Side-chain preferences of a nanobody against a Bacteroidota acylphosphatase

The nanobody covers a surface of this Bacteroidota acylphosphatase formed mainly by a helix and an adjacent β-strand. Nothing here rests on a binding measurement: all structures and outcomes are computed.

Target sequence: MKAVKISVRGKVQGVFFRASAKHQAKSLSLVGWCRNEADGSVLINIEGKEQDVNDFIDWCSLGPELSKVEEVMVELIPVTQGFEDFEIRR

Starting nanobody sequence: QVQLVESGGGLVQTGGSLRLSCAASGRHSDIYAMGWFRQAPGKEREFVSSIIVKRPITFYANSVKGRFTISRDNAKNTVYLQMNSLKAEDTAVYYCAALPKNGYFPEEPSSYQYWGQGTQVTVSS

Predicted complex (target, then binder):
């Protein structure tokens, strides 16, 4: 089990990034949340199996078609096991 | 073969800054990731930060996020670790490491094949 907080920067808000991230997380059986940040970034907190977390991080560097991802900053965090699903937060 | 040379270590006061450099030489064209690890006396080597060479992905240990920034100069095959707001707990030997093949766990020390000799960072109060 692995948990990370991801900050995605670039043209990443208003391009369906959060909806696409939810789809990706569910397909990889990852739980957690994502939200838009006031500084224009998308913040994502996920946990699950190490390989699936790494696959999700790799996807973040590409993003949905309308996005232009310029930076993916990953913080390693303790696993909480406090989530049952993946949700978009406001 | 890849050779890694660290520089920039030294003595600094709490709250100060240091910038570590790691230059890669030899057969370094296939490096997938470069990273920084540290080892304090009596402790195991721990992950600090890493960067994927060809993608805009950086990794940080929880303990250094917000204070340390990893970056890379592609032209010089050199990785930097900018260390700000240094604390006594940051005192350690800092090692540069390189992962020459497409590795999937850039935060794991066992994934890295090449290691530098280390540079001492000492943070005094």
């Amino acid at each position: 089990m692995k948990a990370v907080k991801i900050s995605v920067r670039g043209k990443v808000q208003g391009v369906f990034f959060r909806a696409s991230a939810k789809h990706q997380a569910k397909s990889l059986s990852l739980v957690g949340w994502c939200r838009n940040e006031a500084d224009g970034s998308v913040l994502i907190n996920i946990e699950g199996k190490e390989q699936d977390v790494n696959d999700f991080i790799d996807w973040c560097s590409l993003g949905p078609e309308l996005s232009k991802v310029e930076e993916v900053m990953v913080e390693l965090i303790p696993v909480t096991q406090g989530f049952e699903d993946f949700e978009i937060r406001r | 073969q890849v050779q890694l040379v660290e520089s920039g270590g030294g003595l600094v006061q709490t709250g100060g800054s240091l910038r570590l450099s790691c230059a890669a030489s030899g057969r370094h064209s296939d490096i997938y990731a470069m990273g920084w690890f540290r080892q304090a006396p009596g402790k195991e080597r721990e992950f600090v930060s890493s960067i994927i060479v060809k993608r805009p992905i950086t990794f940080y240990a929880n303990s250094v996020k917000g204070r340390f920034t990893i970056s890379r100069d592609n032209a010089k095959n050199t990785v930097y670790l900018q260390m700000n707001s240094l604390k006594a707990e940051d005192t350690a030997v800092y090692y540069c490491a390189a992962l020459p093949k497409n590795g999937y766990f850039p935060e794991e020390p066992s994934s890295y094949q090449y290691w530098g000799q280390g540079t001492q960072v000492t943070v005094s109060s």

Numbering is sequential along each chain, with no antibody scheme applied. The target's helix contributes residues from E50 to S61, and its strand runs from E70 to L76, with K2 nearby. The binder's CDR2 and adjoining framework pair with the strand, while CDR3 reaches the helix and K2. Every edit is made in the binder and compared with the parent sequence, meaning the best design up to that point.

(1) T58S alters a CDR2 residue whose backbone hydrogen-bonds to that of target V72 and V74. The edit is computed to be favorable, and this variant becomes the parent sequence. Serine keeps the same bonds, so the contacts do not explain the gain. A hydroxyl without threonine's branching methyl may fit the paired strands more easily.

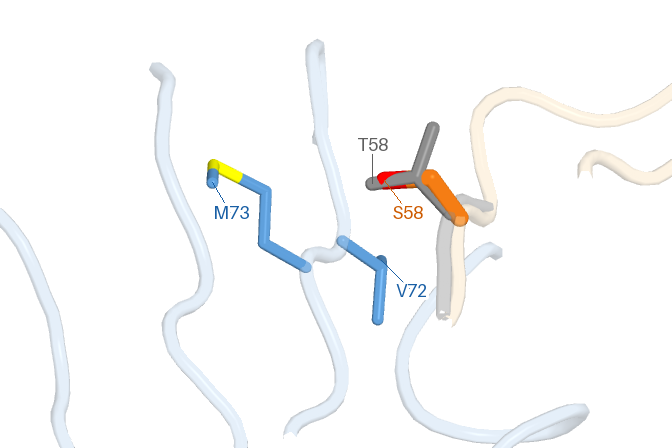
T58S beside target V72 and M73, with the old side chain gray, the new one orange and target residues blue. Each close-up shows one of several predicted models, with close polar atoms joined by dashes; a bond that most other predictions lack is treated as absent in the text.

(2) K54S replaces a CDR2 lysine that has no persistent contact with the target. Predicted affinity is essentially unchanged, and the lysine stays. Serine makes no lasting contact either, which probably accounts for the indifference.

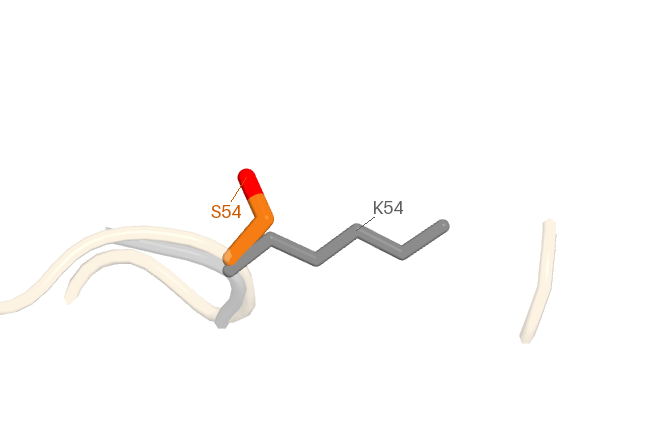
K54S, with no target residue close enough to be drawn.

(3) F59L exchanges an aromatic CDR2 side chain that rests against target I57 and V74. The edit is computed to be neutral and is not adopted. Leucine retains V74 but loses I57, suggesting that a smaller hydrophobic group covers enough of this patch.

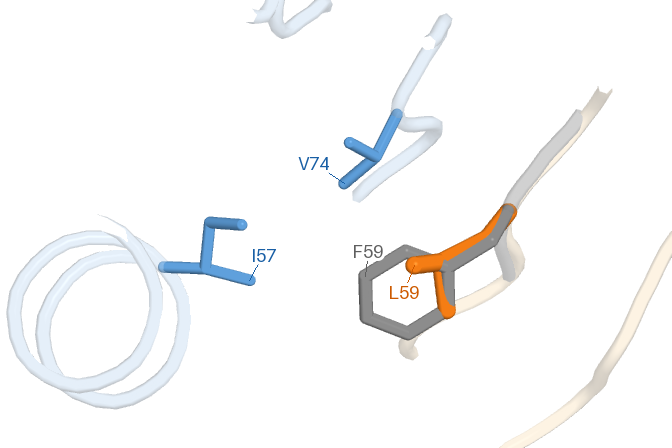
F59L with target I57 and V74.

(4) Y104P falls in CDR3. The tyrosine touches and hydrogen-bonds to target N54 in the starting model, but has no consistent contact in the parent sequence. Predicted affinity stays about level, so the edit is set aside. Proline only grazes N54, and the ring of tyrosine seems dispensable.

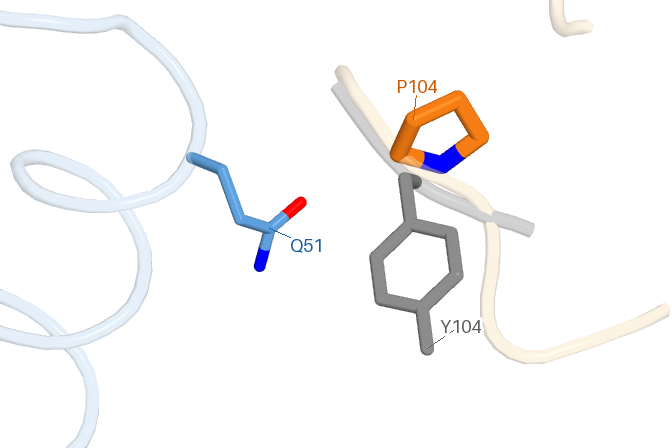
Y104P near target Q51.

(5) F105K puts a positive charge in place of a CDR3 phenylalanine lying against target E50 and N54. No appreciable change is computed, and the parent sequence stands. Lysine merely brushes E50 and forms no salt bridge, while binder E107 now lies near the like-charged E50. The aromatic contact apparently contributes little.

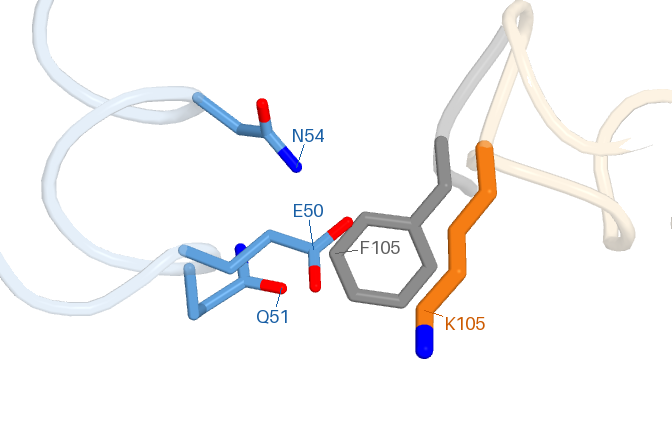
F105K with target E50, Q51 and N54.

(6) Y104V places a small branched residue at the tyrosine that lacks a stable target contact. Predicted affinity is about that of the parent sequence, which is retained. Valine also stays clear of the target, consistent with a peripheral position.

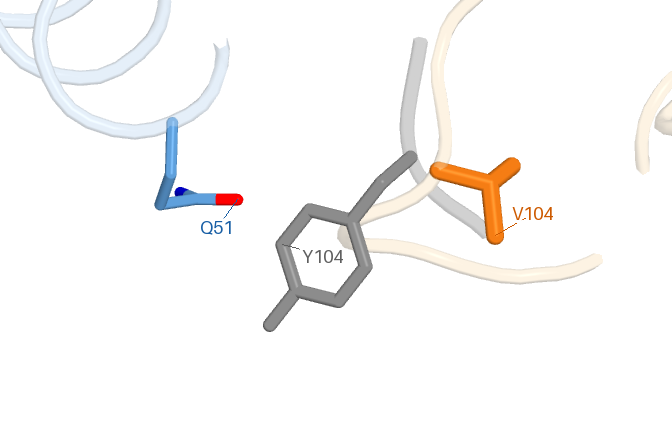
Y104V near target Q51.

(7) P56V replaces a CDR2 proline that leans on target E70 and shares a backbone hydrogen bond with V72. Predicted affinity is lower, and the edit is dropped. Valine preserves both interactions and even adds contact with E71. The cost may lie in losing the proline ring, which restricts the backbone where strand pairing begins.

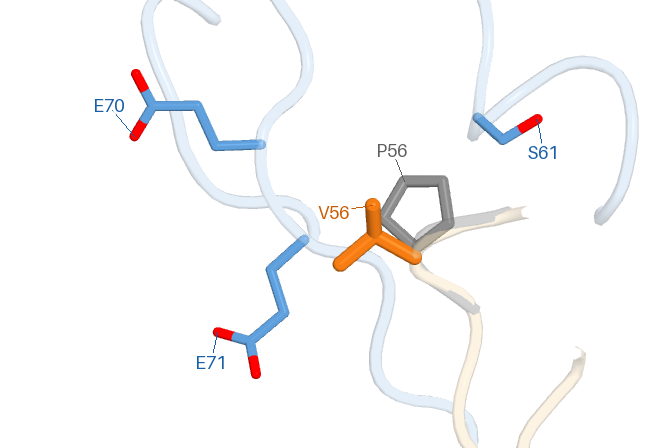
P56V with target S61, E70 and E71.

(8) F59K introduces a charge where phenylalanine covers target I57 and V74. This is computed to be strongly unfavorable and is discarded. No reliable bound arrangement emerges, so new contacts cannot be assigned. Since leucine is tolerated, the likely problem is placing a charged group on a nonpolar patch.

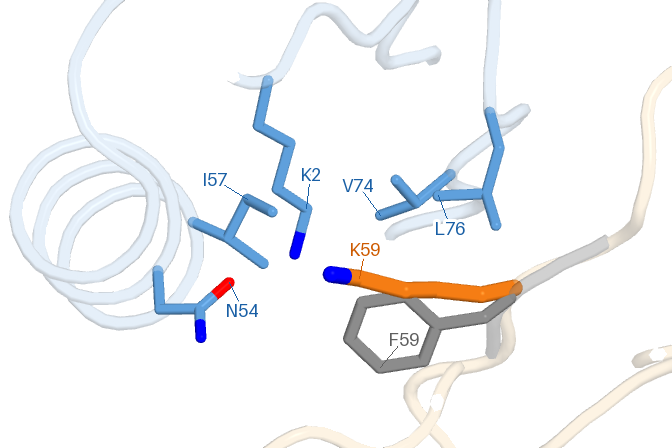
F59K laid onto the parent's pose, with target K2, N54, I57, V74 and L76.

(9) P56F sets an aromatic ring in place of the proline that meets target E70 and V72. The computed effect is unfavorable, so proline remains. The backbone bond to V72 survives, but the E70 contact is lost. As valine keeps that contact and also fares worse, the loss of proline's rigidity is the more plausible shared cause.

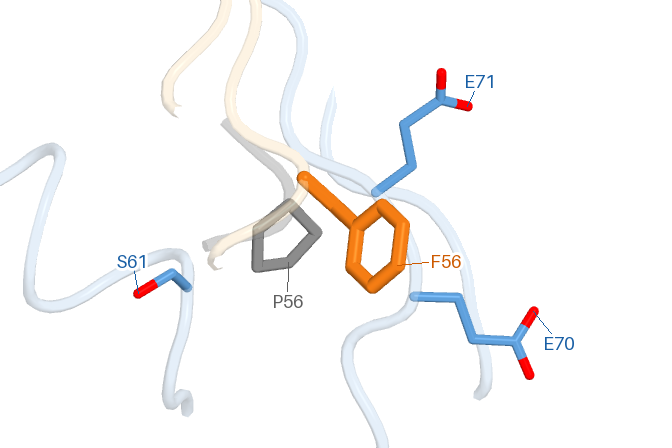
P56F with target S61, E70 and E71.

(10) E107F removes a CDR3 glutamate that forms a salt bridge with target K2 and touches L76. Predicted affinity hardly moves, and the edit is not kept. Phenylalanine maintains the L76 contact, while binder E108 takes over the bridge to K2 and comes near target E50. This substitution by a neighbor may mask the loss of the original charge.

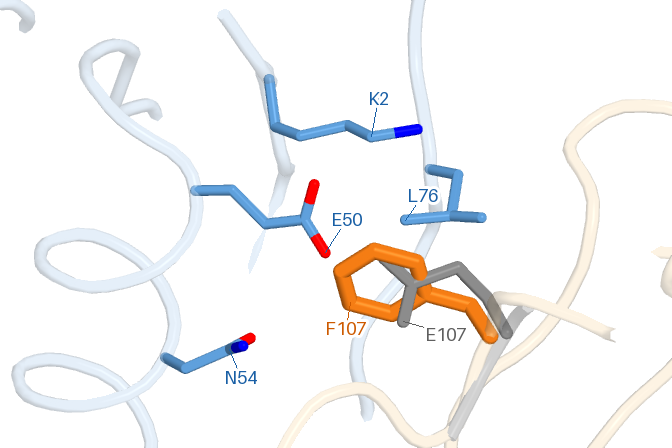
E107F with target K2, E50, N54 and L76.

(11) I57M changes the binder's CDR2 isoleucine, which nestles between helix and strand against target I57, S61 and V72. The variant has lower predicted affinity and is rejected. Methionine reaches the same residues, and binder P56 gains contact with E71, so no missing partner explains the result. A flexible, unbranched chain may fill the space less snugly.

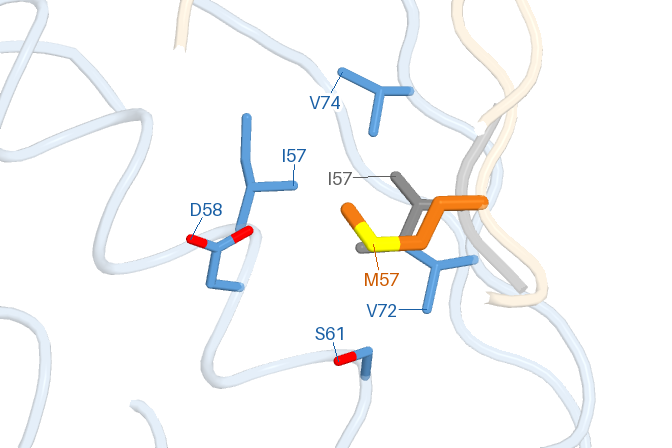
Binder I57M with target I57, D58, S61, V72 and V74.

(12) I57F enlarges the same binder side chain, which is seated against target I57, S61 and V72. Predicted affinity is much lower, and isoleucine is kept. The complex cannot be modelled with confidence. The rigid ring is probably too bulky, so hydrophobicity alone would not be enough here.

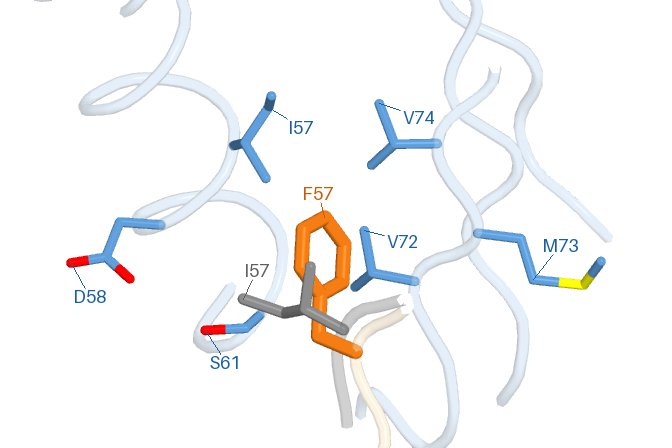
Binder I57F laid onto the parent's pose, with target I57, D58, S61, V72, M73 and V74.

(13) S58G removes the side chain from the serine whose backbone pairs with target V72 and V74. The edit is computed to be highly unfavorable, leaving the parent sequence in place. The model yields no dependable pose. Glycine could in principle make the same bonds, but its flexibility probably destabilizes the strand that presents them.

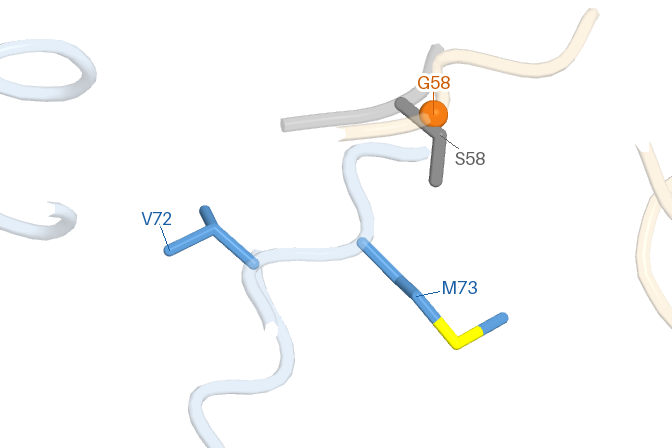
S58G laid onto the parent's pose, with target V72 and M73.

(14) S58V gives this serine, paired with target V72 and V74, a branched nonpolar replacement. Lower affinity is predicted, and serine stays. Valine keeps the backbone bonds and adds contact with M73, to no net benefit. Because both valine and threonine trail serine, the position appears to prefer a small, unbranched side chain, perhaps helped by a hydroxyl.

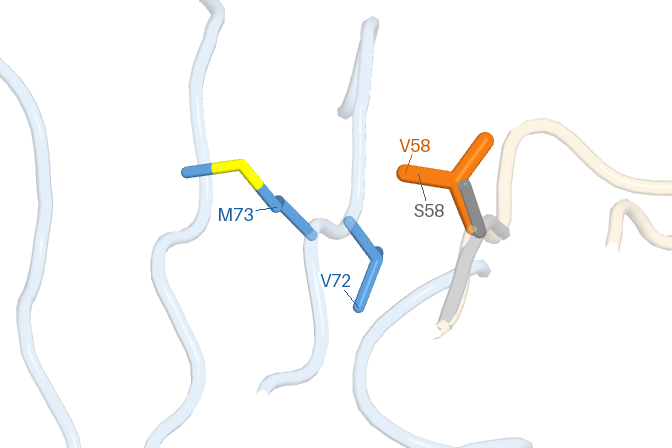
S58V with target V72 and M73.

(15) E107D shortens the acidic side chain that bridges to target K2 and lies against L76. Predicted affinity is higher, and the variant becomes the new parent sequence. Aspartate holds both contacts, although binder E108 now sits near the like-charged target E50. The contacts offer no clear explanation, but a shorter chain may give up less freedom in forming the bridge.

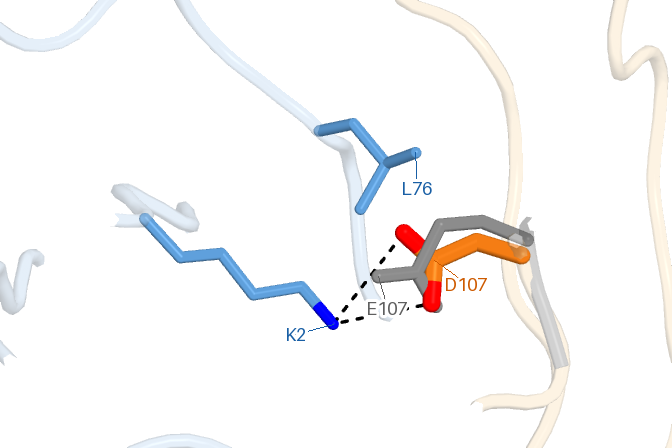
E107D with target K2 and L76.

(16) I57Q makes the binder residue facing target I57, S61 and V72 polar. A large drop in affinity is predicted, and the edit is not carried forward. No trustworthy placement of the nanobody is found. Glutamine's amide would probably be shielded from water in this largely nonpolar site without adequate hydrogen-bond partners.

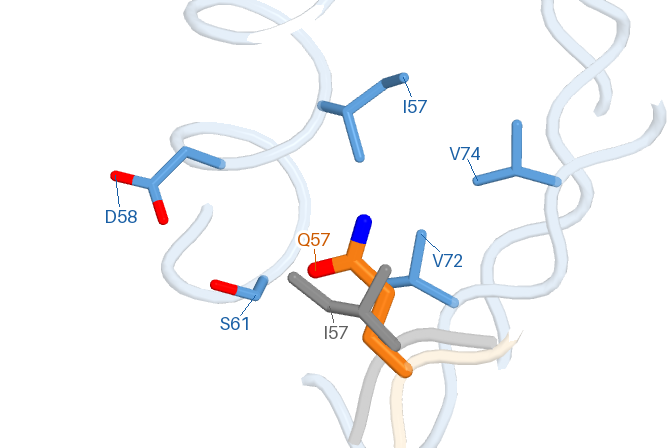
Binder I57Q laid onto the parent's pose, with target I57, D58, S61, V72 and V74.

(17) I57A trims the binder isoleucine that contacts target I57, S61 and V72 to a methyl group. The result is computed to be very unfavorable, and the parent sequence is unchanged. Alanine reaches only V72, while binder R55 comes to rest on S61. The smaller residue probably leaves the space between helix and strand underfilled.

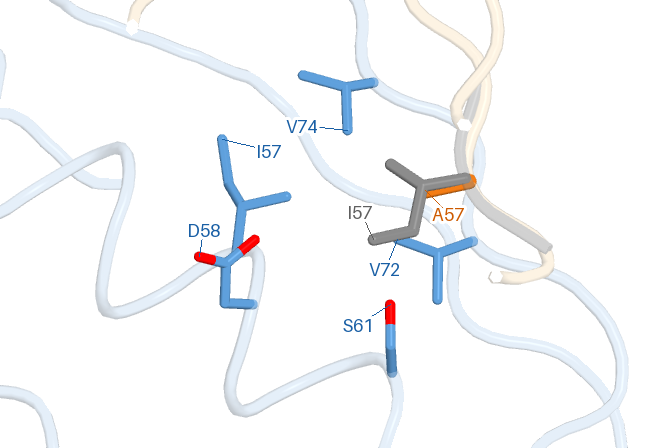
Binder I57A with target I57, D58, S61, V72 and V74.

The best design overall is T58S+E107D, which has a confidently modelled interface and higher predicted affinity than the starting nanobody.

Final sequence: QVQLVESGGGLVQTGGSLRLSCAASGRHSDIYAMGWFRQAPGKEREFVSSIIVKRPISFYANSVKGRFTISRDNAKNTVYLQMNSLKAEDTAVYYCAALPKNGYFPDEPSSYQYWGQGTQVTVSS

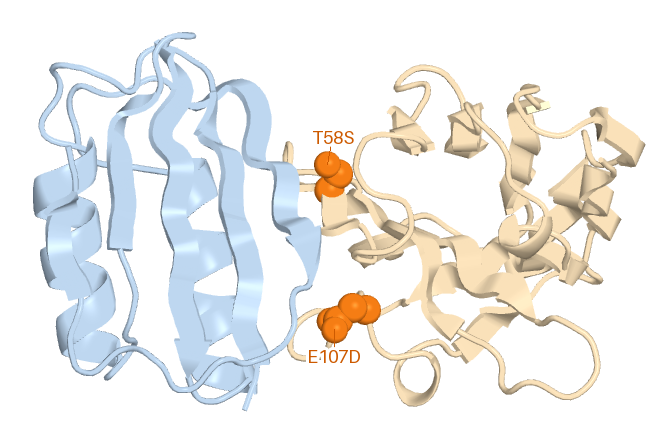
The whole final complex, with the target pale blue, the binder pale orange and the side chains that differ from the start as orange spheres.

The predictions favor a binder that pairs its backbone with target V72, V74 and L76 through positions 56, 58 and 60, and covers the adjacent nonpolar surface. Binder position 57 is best served by isoleucine, with larger, smaller, more flexible and polar replacements all faring worse. Position 59 accepts phenylalanine or leucine against target V74. Proline is preferred at 56 and serine at 58, and aspartate at 107 is the favored partner for target K2.

Binder positions 54, 104 and 105 tolerate the replacements tried, without gain. Other modelled contacts remain untested by edits, including binder R55 with target D58, F47 with L76, Y60 with M73, and N62 and K65 with E75. The predictions argue most strongly against lysine at binder position 59, glycine at 58, and an aromatic, polar or very small residue at 57. Added contact is not sufficient in itself, since valine at either 56 or 58 touches more of the target yet lowers predicted affinity.